Scientist: The target is a lipoyl-binding domain-containing protein from Archaeoglobales, and the site is a surface of strands and loops.

The target sequence is: MLILKVRRFKVRIGEDEFEVWIKRINRTFYKVRLNNESFNIAIREHGVILPKRIERREKKVEVIEGFQVKAMLPGVVAKIIVREGERVRKGDTMMILEAMKMENEIKSPKDGIVKQITVREGERVDVGDVLAVIS

The starting nanobody is: QVQLQESGGGLVQPGGSLRLSCAASGTVDGLLDAGWYRQAPGKERELVASINSRGSTNYAESVEGRFTISRDNVKNTLYLQMNSLKPEDTAMYYCRDDFFDSWGQGTQVTVSS

The predicted pose of the binder on its target:
């Protein structure tokens, strides 16, 4: 499995300095640790809608609040059933993880909105990997 | 850059209870995103319970309702309260800091009559 990608930065705001730890989960999803808190951050590219092709203009950084649904076993994501923005209830099946030649349902641990899906069908995951965020 | 030490395992009869502890050192911020994992002989390691920096918890279906993860930020310690233990819970239990991906050495839990 991939080696941890955690980086440390010193950030100066006014006369104060802070240590910030940043863990990259994937291309658009990061976890940041500052003091006694950690934050989920999504980076999304936004373009201006014109009659022309869409061009990259700026990135937005969003702090995503919510519960991280984690893989309980290593396996392959066989099917993703829910979509980002979908409302789910506790116990709803969100995706299917194939582990040890068995299909394992990954169920929502709570009622809420699927804020982000952090994996793709066919992707291999290890135990503890973040699969989705529910708010 | 965090060191983890588990304790509290042992031999217990079916239906019994144990409380596991995981002491963290090497950071002043403590365990913010952490979990308990277990591995039985011949099986893959599996997530048992996790807790995030805001106290939200997640449990394996096989232990929900019986196990409780908690954290004491003053003592910098993660706990797993295990009630109604079954032989199937027999495993080596590991504490993990899920941000730094650091593991403890493990503590053995054996449920047998």
């Amino acid at each position: 499995m991939l080696i941890l990608k955690v980086r440390r930065f010193k950030v100066r705001i006014g006369e104060d300095e802070f240590e910030v730890w940043i863990k990259r989960i994937n291309r658009t999803f990061y976890k940041v640790r500052l003091n006694n808190e950690s934050f989920n951050i999504a980076i999304r590219e936004h373009g201006v809608i014109l009659p022309k092709r869409i061009e990259r203009r700026e990135k937005k950084v969003e702090v995503i609040e919510g519960f991280q649904v984690k893989a309980m076993l290593p396996g392959v994501v066989a099917k993703i059933i829910v979509r980002e923005g979908e409302r789910v209830r506790k116990g709803d099946t969100m995706m299917i993880l194939e582990a040890m030649k068995m299909e394992n349902e990954i169920k929502s641990p709570k009622d809420g909105i699927v804020k982000q899906i952090t994996v793709r069908e066919g992707e291999r995951v290890d135990v503890g990997d973040v699969l989705a965020v529910i708010s | 850059q965090v060191q983890l030490q588990e304790s509290g395992g042992g031999l217990v009869q079916p239906g019994g209870s144990l409380r596991l502890s995981c002491a963290a050192s090497g950071t002043v911020d403590g365990l913010l995103d952490a979990g308990w994992y277990r591995q039985a002989p011949g099986k893959e390691r599996e997530l048992v319970a996790s807790i995030n920096s805001r106290g939200s918890t997640n449990y394996a279906e096989s232990v929900e309702g019986r196990f409780t993860i908690s954290r004491d930020n003053v003592k910098n310690t993660l706990y797993l309260q295990m009630n109604s233990l079954k032989p199937e819970d027999t495993a080596m239990y590991y504490c993990r800091d899920d941000f730094f991906d650091s593991w403890g050495q493990g503590t053995q839990v054996t449920v047998s009559s």

Colleague: All the structures and binding outcomes we discuss are computed, with no measurements behind them. Numbering runs sequentially along each chain rather than following an antibody scheme. The starting nanobody has no reliably predicted position on the target.

Scientist: The first step is T57I, in the binder's CDR2. What does it do?

Colleague: Thr57 has no contacts we can trust. The substitution is predicted to be harmless but no help. The binder remains unplaced, and we keep the starting design.

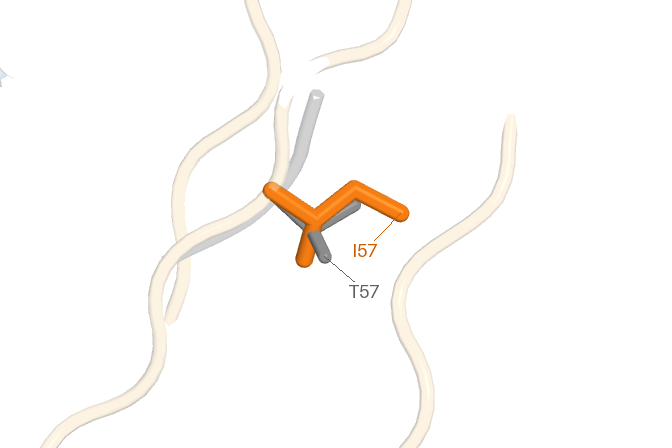
T57I, with the old binder laid onto the new pose, the old side chain gray and the new one orange; target residues, blue in close-ups, are too distant to appear. Each close-up shows one of several predicted models, with close polar atoms joined by dashes; the text follows the consensus of the predictions, so the two can differ.

Scientist: And S56A, which removes the hydroxyl next door?

Colleague: Ser56 has no assignable partner either. Predicted affinity stays about level, and the placement is still uncertain, so the substitution is dropped.

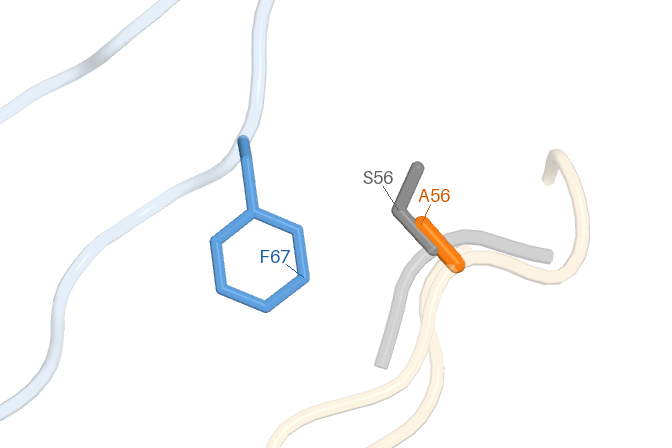
S56A, shown with target Phe67.

Scientist: What if the binder's Thr57 becomes histidine, T57H?

Colleague: That is computed to be neutral and is not kept. Neither a branched hydrocarbon nor a polar ring here settles the binder.

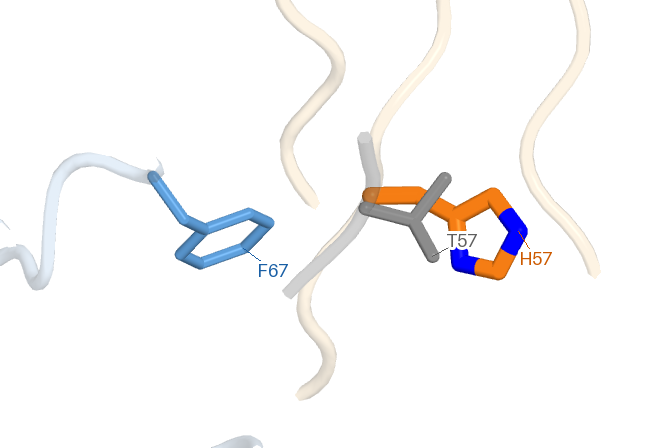
T57H, with target Phe67 in view.

Scientist: R96F trades a positive charge in CDR3 for an aromatic ring. Does that matter?

Colleague: Arg96 has no dependable contacts at this stage, and the modelled interaction is essentially unchanged. No clear binding mode emerges, so the starting design stands.

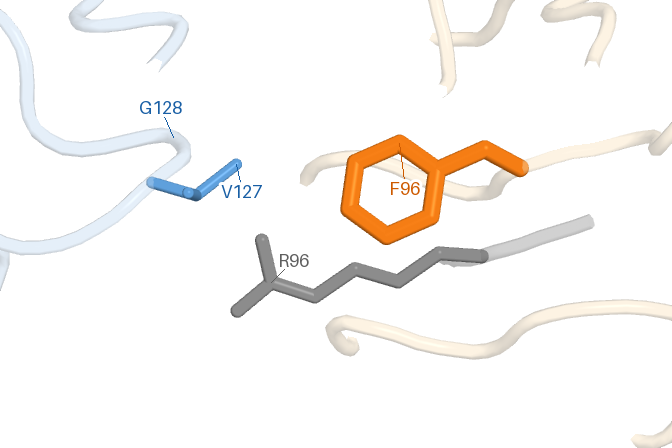
R96F, shown with target Val127 and Gly128.

Scientist: How about L32F/S53A, across CDR1 and CDR2?

Colleague: We cannot say what the binder's Leu32 and Ser53 touch. The pair is predicted to be harmful and is discarded. With neither design reliably docked, contacts cannot explain why.

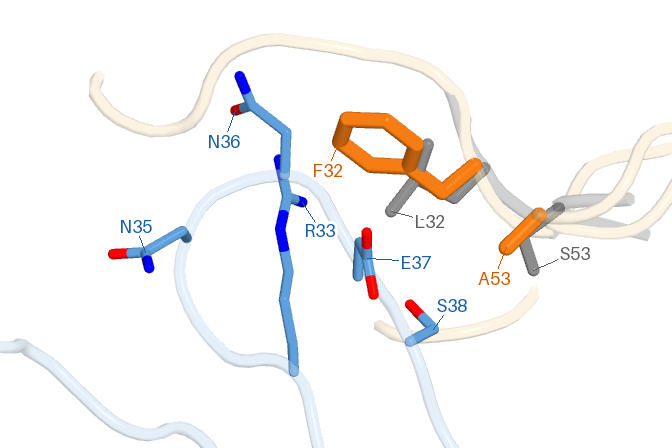
L32F/S53A, with target Arg33, Asn35, Asn36, Glu37 and Ser38.

Scientist: N52Q lengthens a CDR2 amide by one methylene. What follows?

Colleague: Asn52 has no defined partners. Predicted affinity increases greatly, making this the best design so far. The binder now has a well-defined position, with Gln52 lying against target Phe67 and Gln68 and hydrogen bonding to the Gln68 backbone. The extra reach probably lets the amide make that bond. N52Q is carried forward.

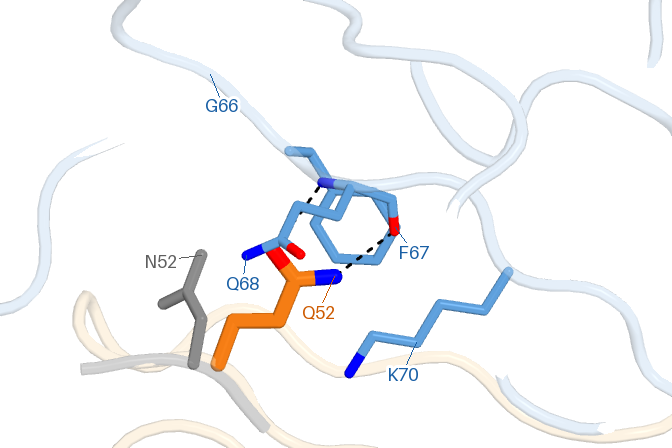
N52Q, with target Gly66, Phe67, Gln68 and Lys70.

Scientist: On that background, what about R96I/F99Y in CDR3?

Colleague: The binder's Arg96 only grazes target Val127 and Gly128. Its Phe99 nestles among target Val6, Trp21, Lys23, Lys31, Val32 and Arg33, and its backbone hydrogen bonds to Lys23. The pair is predicted to be severely damaging and is rejected. The binder loses its defined position, though either the lost charge or the added hydroxyl could be responsible.

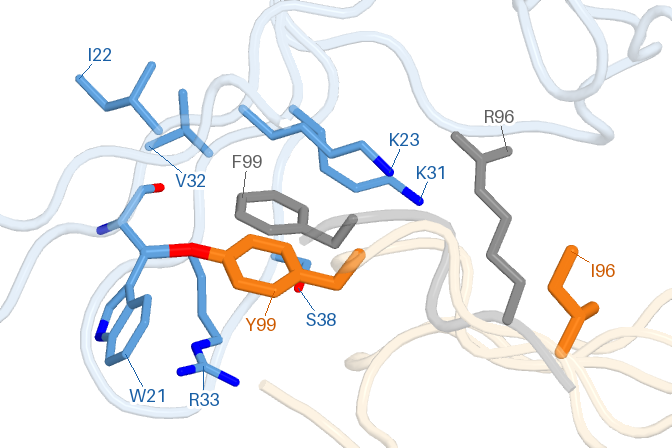
R96I/F99Y, with target residues including Trp21, Lys23, Lys31 and Arg33.

Scientist: What does one more carbon do in CDR1, with V28I?

Colleague: Val28 rests against target Trp21 and Arg33. The substitution is predicted to be tolerated, without a gain, so valine stays. Isoleucine keeps the same partners, which may explain the tie, although a salt bridge appears elsewhere between binder Glu64 and target Lys90.

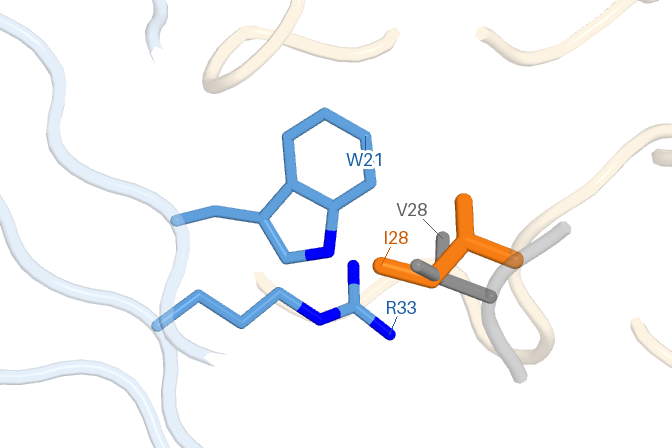
V28I, with target Trp21 and Arg33.

Scientist: And a larger ring in CDR2, Y59W?

Colleague: Tyr59 just brushes target Met72. Predicted affinity hardly moves, and tyrosine is retained. Tryptophan makes the same glancing contact, suggesting a peripheral position, while binder Phe99 picks up target Ile22.

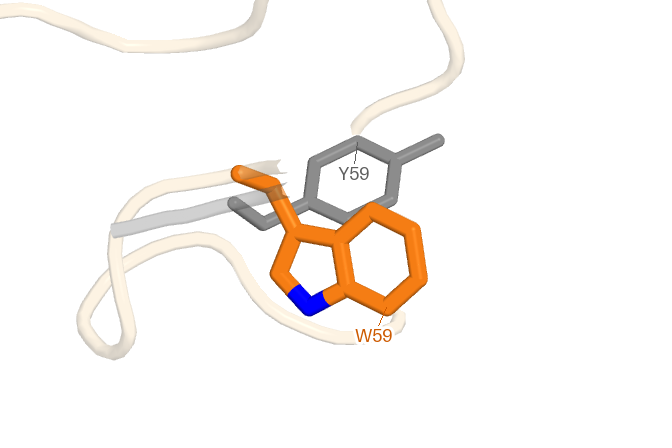
Y59W, with no target residue near enough to draw.

Scientist: The next step is R54K/F99N. What do those residues do beforehand?

Colleague: Arg54, in CDR2, forms a salt bridge with target Glu65, and binder Phe99 occupies the patch around target Trp21. The modelled interaction gets much weaker, so neither is kept. Lys54 finds no lasting partner, and Asn99 exchanges the ring's packing for a hydrogen bond to target Ser38. Binder Leu47 gains target Lys70, while binder Val28 loses target Arg33. Both substitutions plausibly cost something.

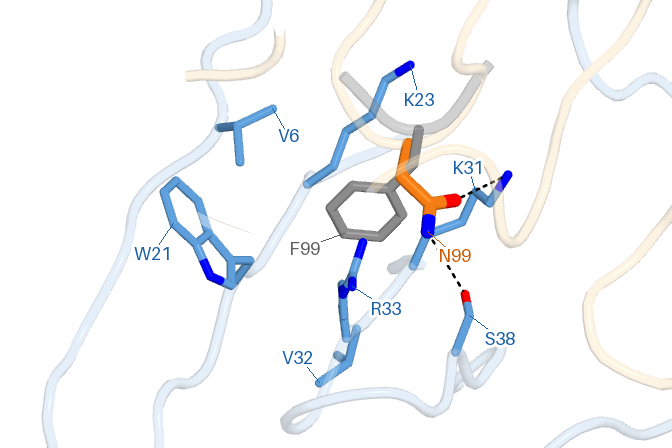
F99N, with target residues including Trp21, Lys31, Arg33 and Ser38.

Scientist: D29G removes a CDR1 side chain altogether. How does it fare?

Colleague: Asp29 hydrogen bonds to target Arg33 through its own backbone. The change is computed to be neutral and is not adopted. Glycine makes the same bond, so the side chain seems dispensable.

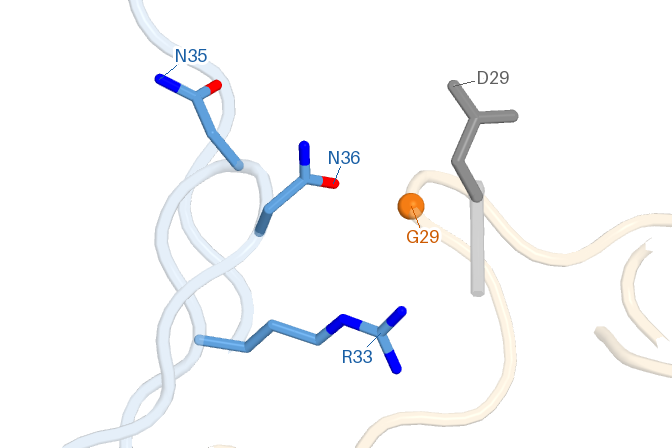
D29G, with target Arg33, Asn35 and Asn36.

Scientist: What happens with S56A/F99Y?

Colleague: Binder Ser56 leans on target Phe67, and Phe99 sits in the target's Trp21 patch. Predicted affinity decreases, and the pair is set aside. Ala56 still meets Phe67. Tyr99 adds hydrogen bonds to the target backbone at Trp21, Lys31 and Arg33 but loses Val32, and binder Val28 loses target Arg33. Those bonds may not repay the cost of stripping water from the hydroxyl, though this step does not isolate the tyrosine.

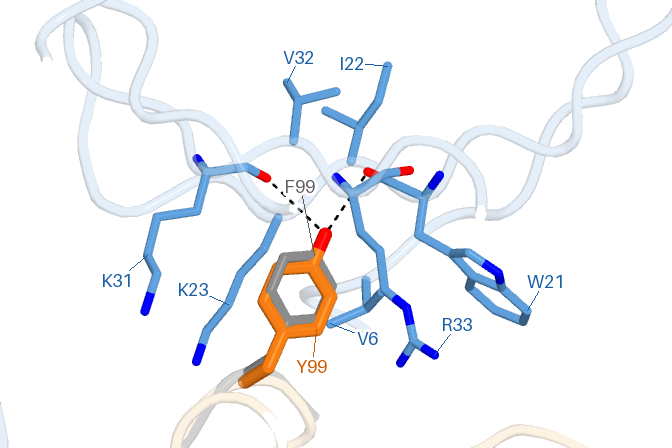
F99Y, with target residues including Trp21, Lys31, Val32 and Arg33.

Scientist: And F99N by itself?

Colleague: The binder's Phe99 starts with the same broad packing. This substitution is computed to be highly unfavorable, so phenylalanine stays. The binder can no longer be placed reliably. A small polar amide probably cannot replace a ring lying against tryptophan, valines and the hydrocarbon stems of lysine and arginine.

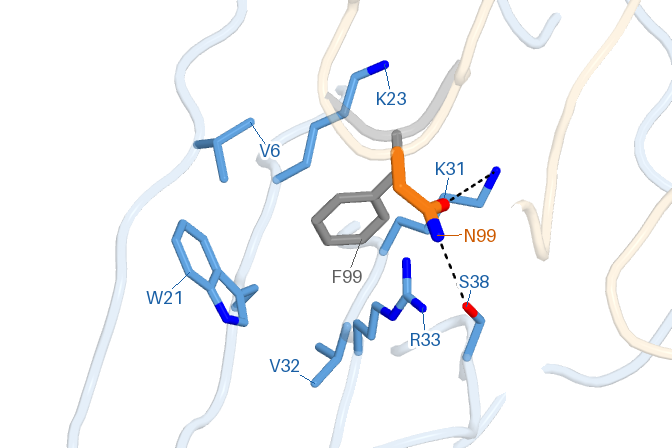
F99N, with target residues including Val6, Trp21, Lys23 and Val32.

Scientist: L32P/N58L puts proline in CDR1 and leucine in CDR2. What comes of it?

Colleague: Leu32 contacts target Arg33, Asn36 and Glu37, while Asn58 touches target Phe67. The pair is predicted to be advantageous and joins N52Q in the best design so far. Pro32 keeps the old partners and adds target Ser38, and Leu58 spans target Phe67, Lys70, Met72 and Pro109.

Elsewhere, binder Ser50 gains a hydrogen bond to target Lys70, binder Ser53 one to the target's Ser38 backbone, and binder Asp97 a salt bridge with target Arg33, although binder Phe99 loses target Val6. Proline may stiffen its loop, and leucine may suit that largely nonpolar surface, but the credit cannot be divided.

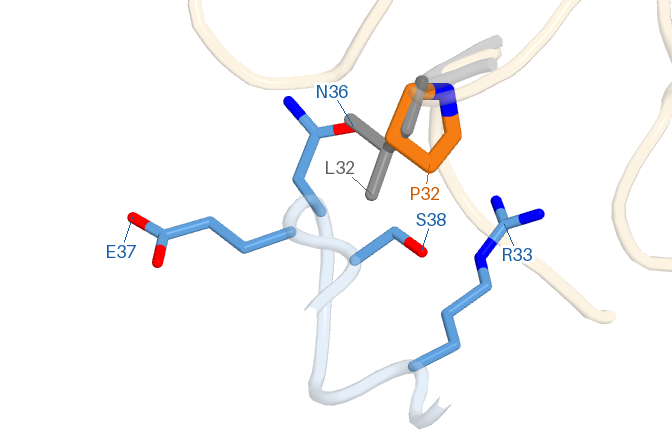
L32P, with target Arg33, Asn36, Glu37 and Ser38.

Scientist: What about F100Q, in CDR3?

Colleague: Phe100 lies against target Val6, Trp21 and Arg33. Predicted affinity decreases sharply, and we keep phenylalanine. With glutamine the docking becomes uncertain, probably because a flexible amide covers that patch poorly.

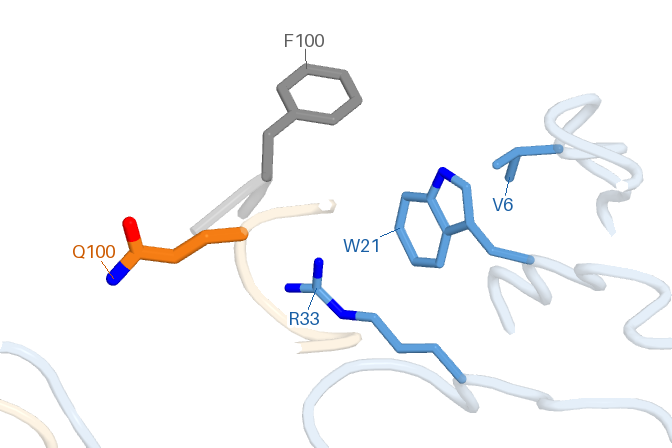
F100Q, with target Val6, Trp21 and Arg33.

Scientist: And the combination G30V/L58R?

Colleague: Gly30, in CDR1, makes a backbone hydrogen bond to target Arg33, and binder Leu58 covers the surface around target Phe67 and Met72. Together they are predicted to be very harmful and are dropped. No trustworthy pose remains. Valine might distort the loop, or arginine might be repelled by target Lys70, but neither idea is tested alone.

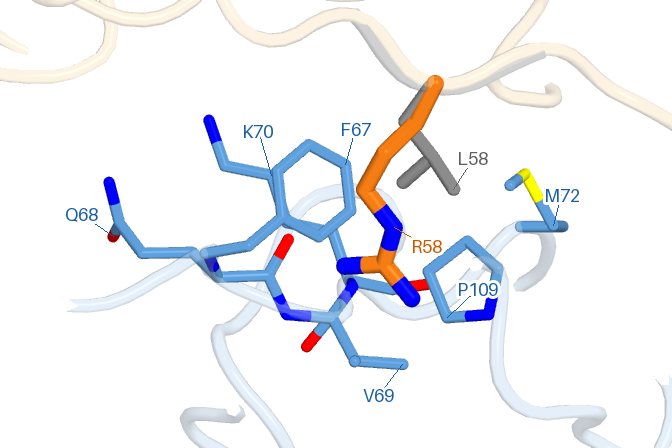
L58R, with the variant laid onto the earlier design's pose, and target residues including Phe67, Lys70, Met72 and Pro109.

Scientist: How does S56V compare?

Colleague: The binder's Ser56 touches target Phe67. Valine is predicted to be tolerated, with no advantage, so serine remains. It meets the same ring, suggesting this contact needs neither a hydroxyl nor extra bulk.

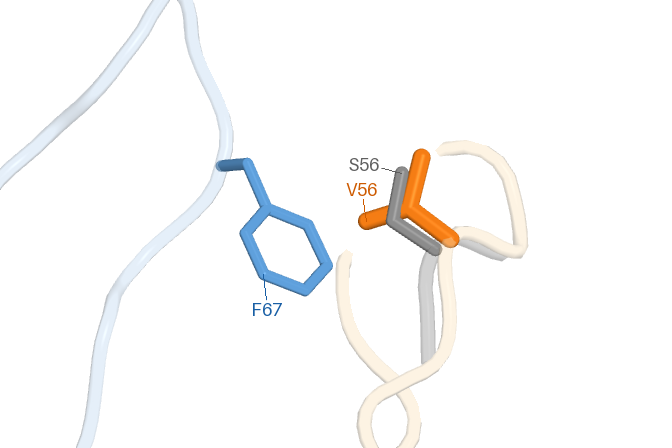
S56V, shown with target Phe67.

Scientist: What about replacing two binder arginines, R54Y/R96S?

Colleague: Arg54 pairs with target Glu65, while Arg96 skims target Val127 and Gly128. The modelled interaction gets far weaker, and both arginines stay. Neither new residue holds a persistent target contact. Losing the salt bridge is a plausible cause, but Arg96 could also matter, perhaps by shaping CDR3.

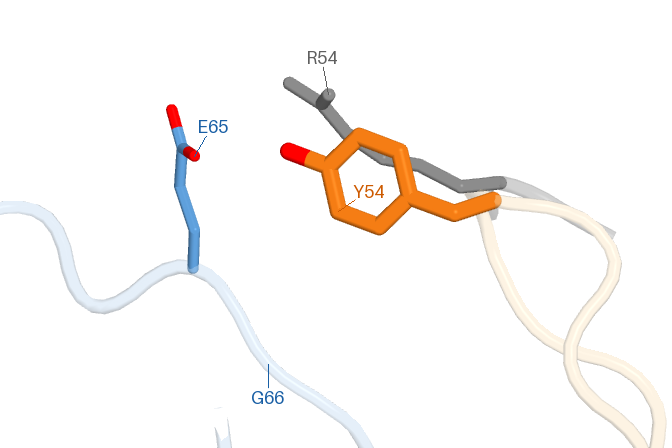
R54Y, with target Glu65 and Gly66.

Scientist: Which design comes out best overall?

Colleague: The one carrying L32P/N52Q/N58L, with a confidently modelled interface and far higher predicted affinity than the start.

Its sequence is: QVQLQESGGGLVQPGGSLRLSCAASGTVDGLPDAGWYRQAPGKERELVASIQSRGSTLYAESVEGRFTISRDNVKNTLYLQMNSLKPEDTAMYYCRDDFFDSWGQGTQVTVSS

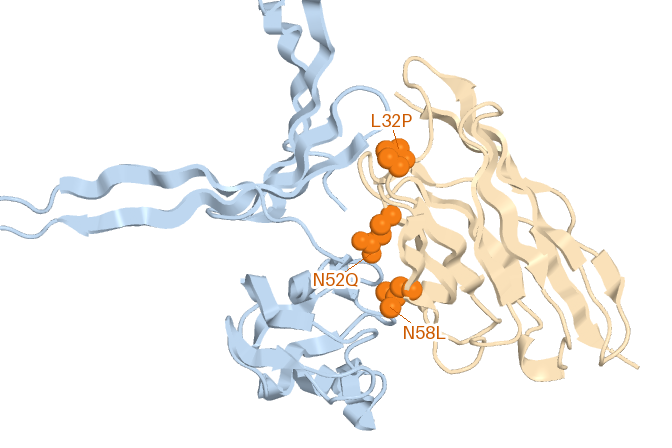
The whole final complex, with the target pale blue, the binder pale orange and side chains that differ from the start as orange spheres.

Scientist: So what does this target want from a binder?

Colleague: The predictions favor covering two patches. Around target Trp21 and Arg33, they favor phenylalanines at binder positions 99 and 100, supported by valine or isoleucine at 28 and backbone hydrogen bonds from 29 and 30. Around target Phe67, they favor binder Gln52 reaching the target's Gln68 backbone, plus nonpolar Leu58, whose benefit is seen only together with Pro32 in CDR1.

Complementary charges complete the modelled interface. The binder's Asp33, Asp97, Asp98, Asp101 and Glu61 meet target lysines and Arg33, and binder Arg54 pairs with target Glu65.

Binder positions 28, 29, 56 and 59 accept the single substitutions tried, without gain. The clearest thing to avoid is a polar amide in place of binder Phe99 or Phe100. Tyrosine at 99, valine at 30, arginine at 58 and replacing Arg54 or Arg96 also look risky in the docked binder, though that evidence comes only from paired substitutions.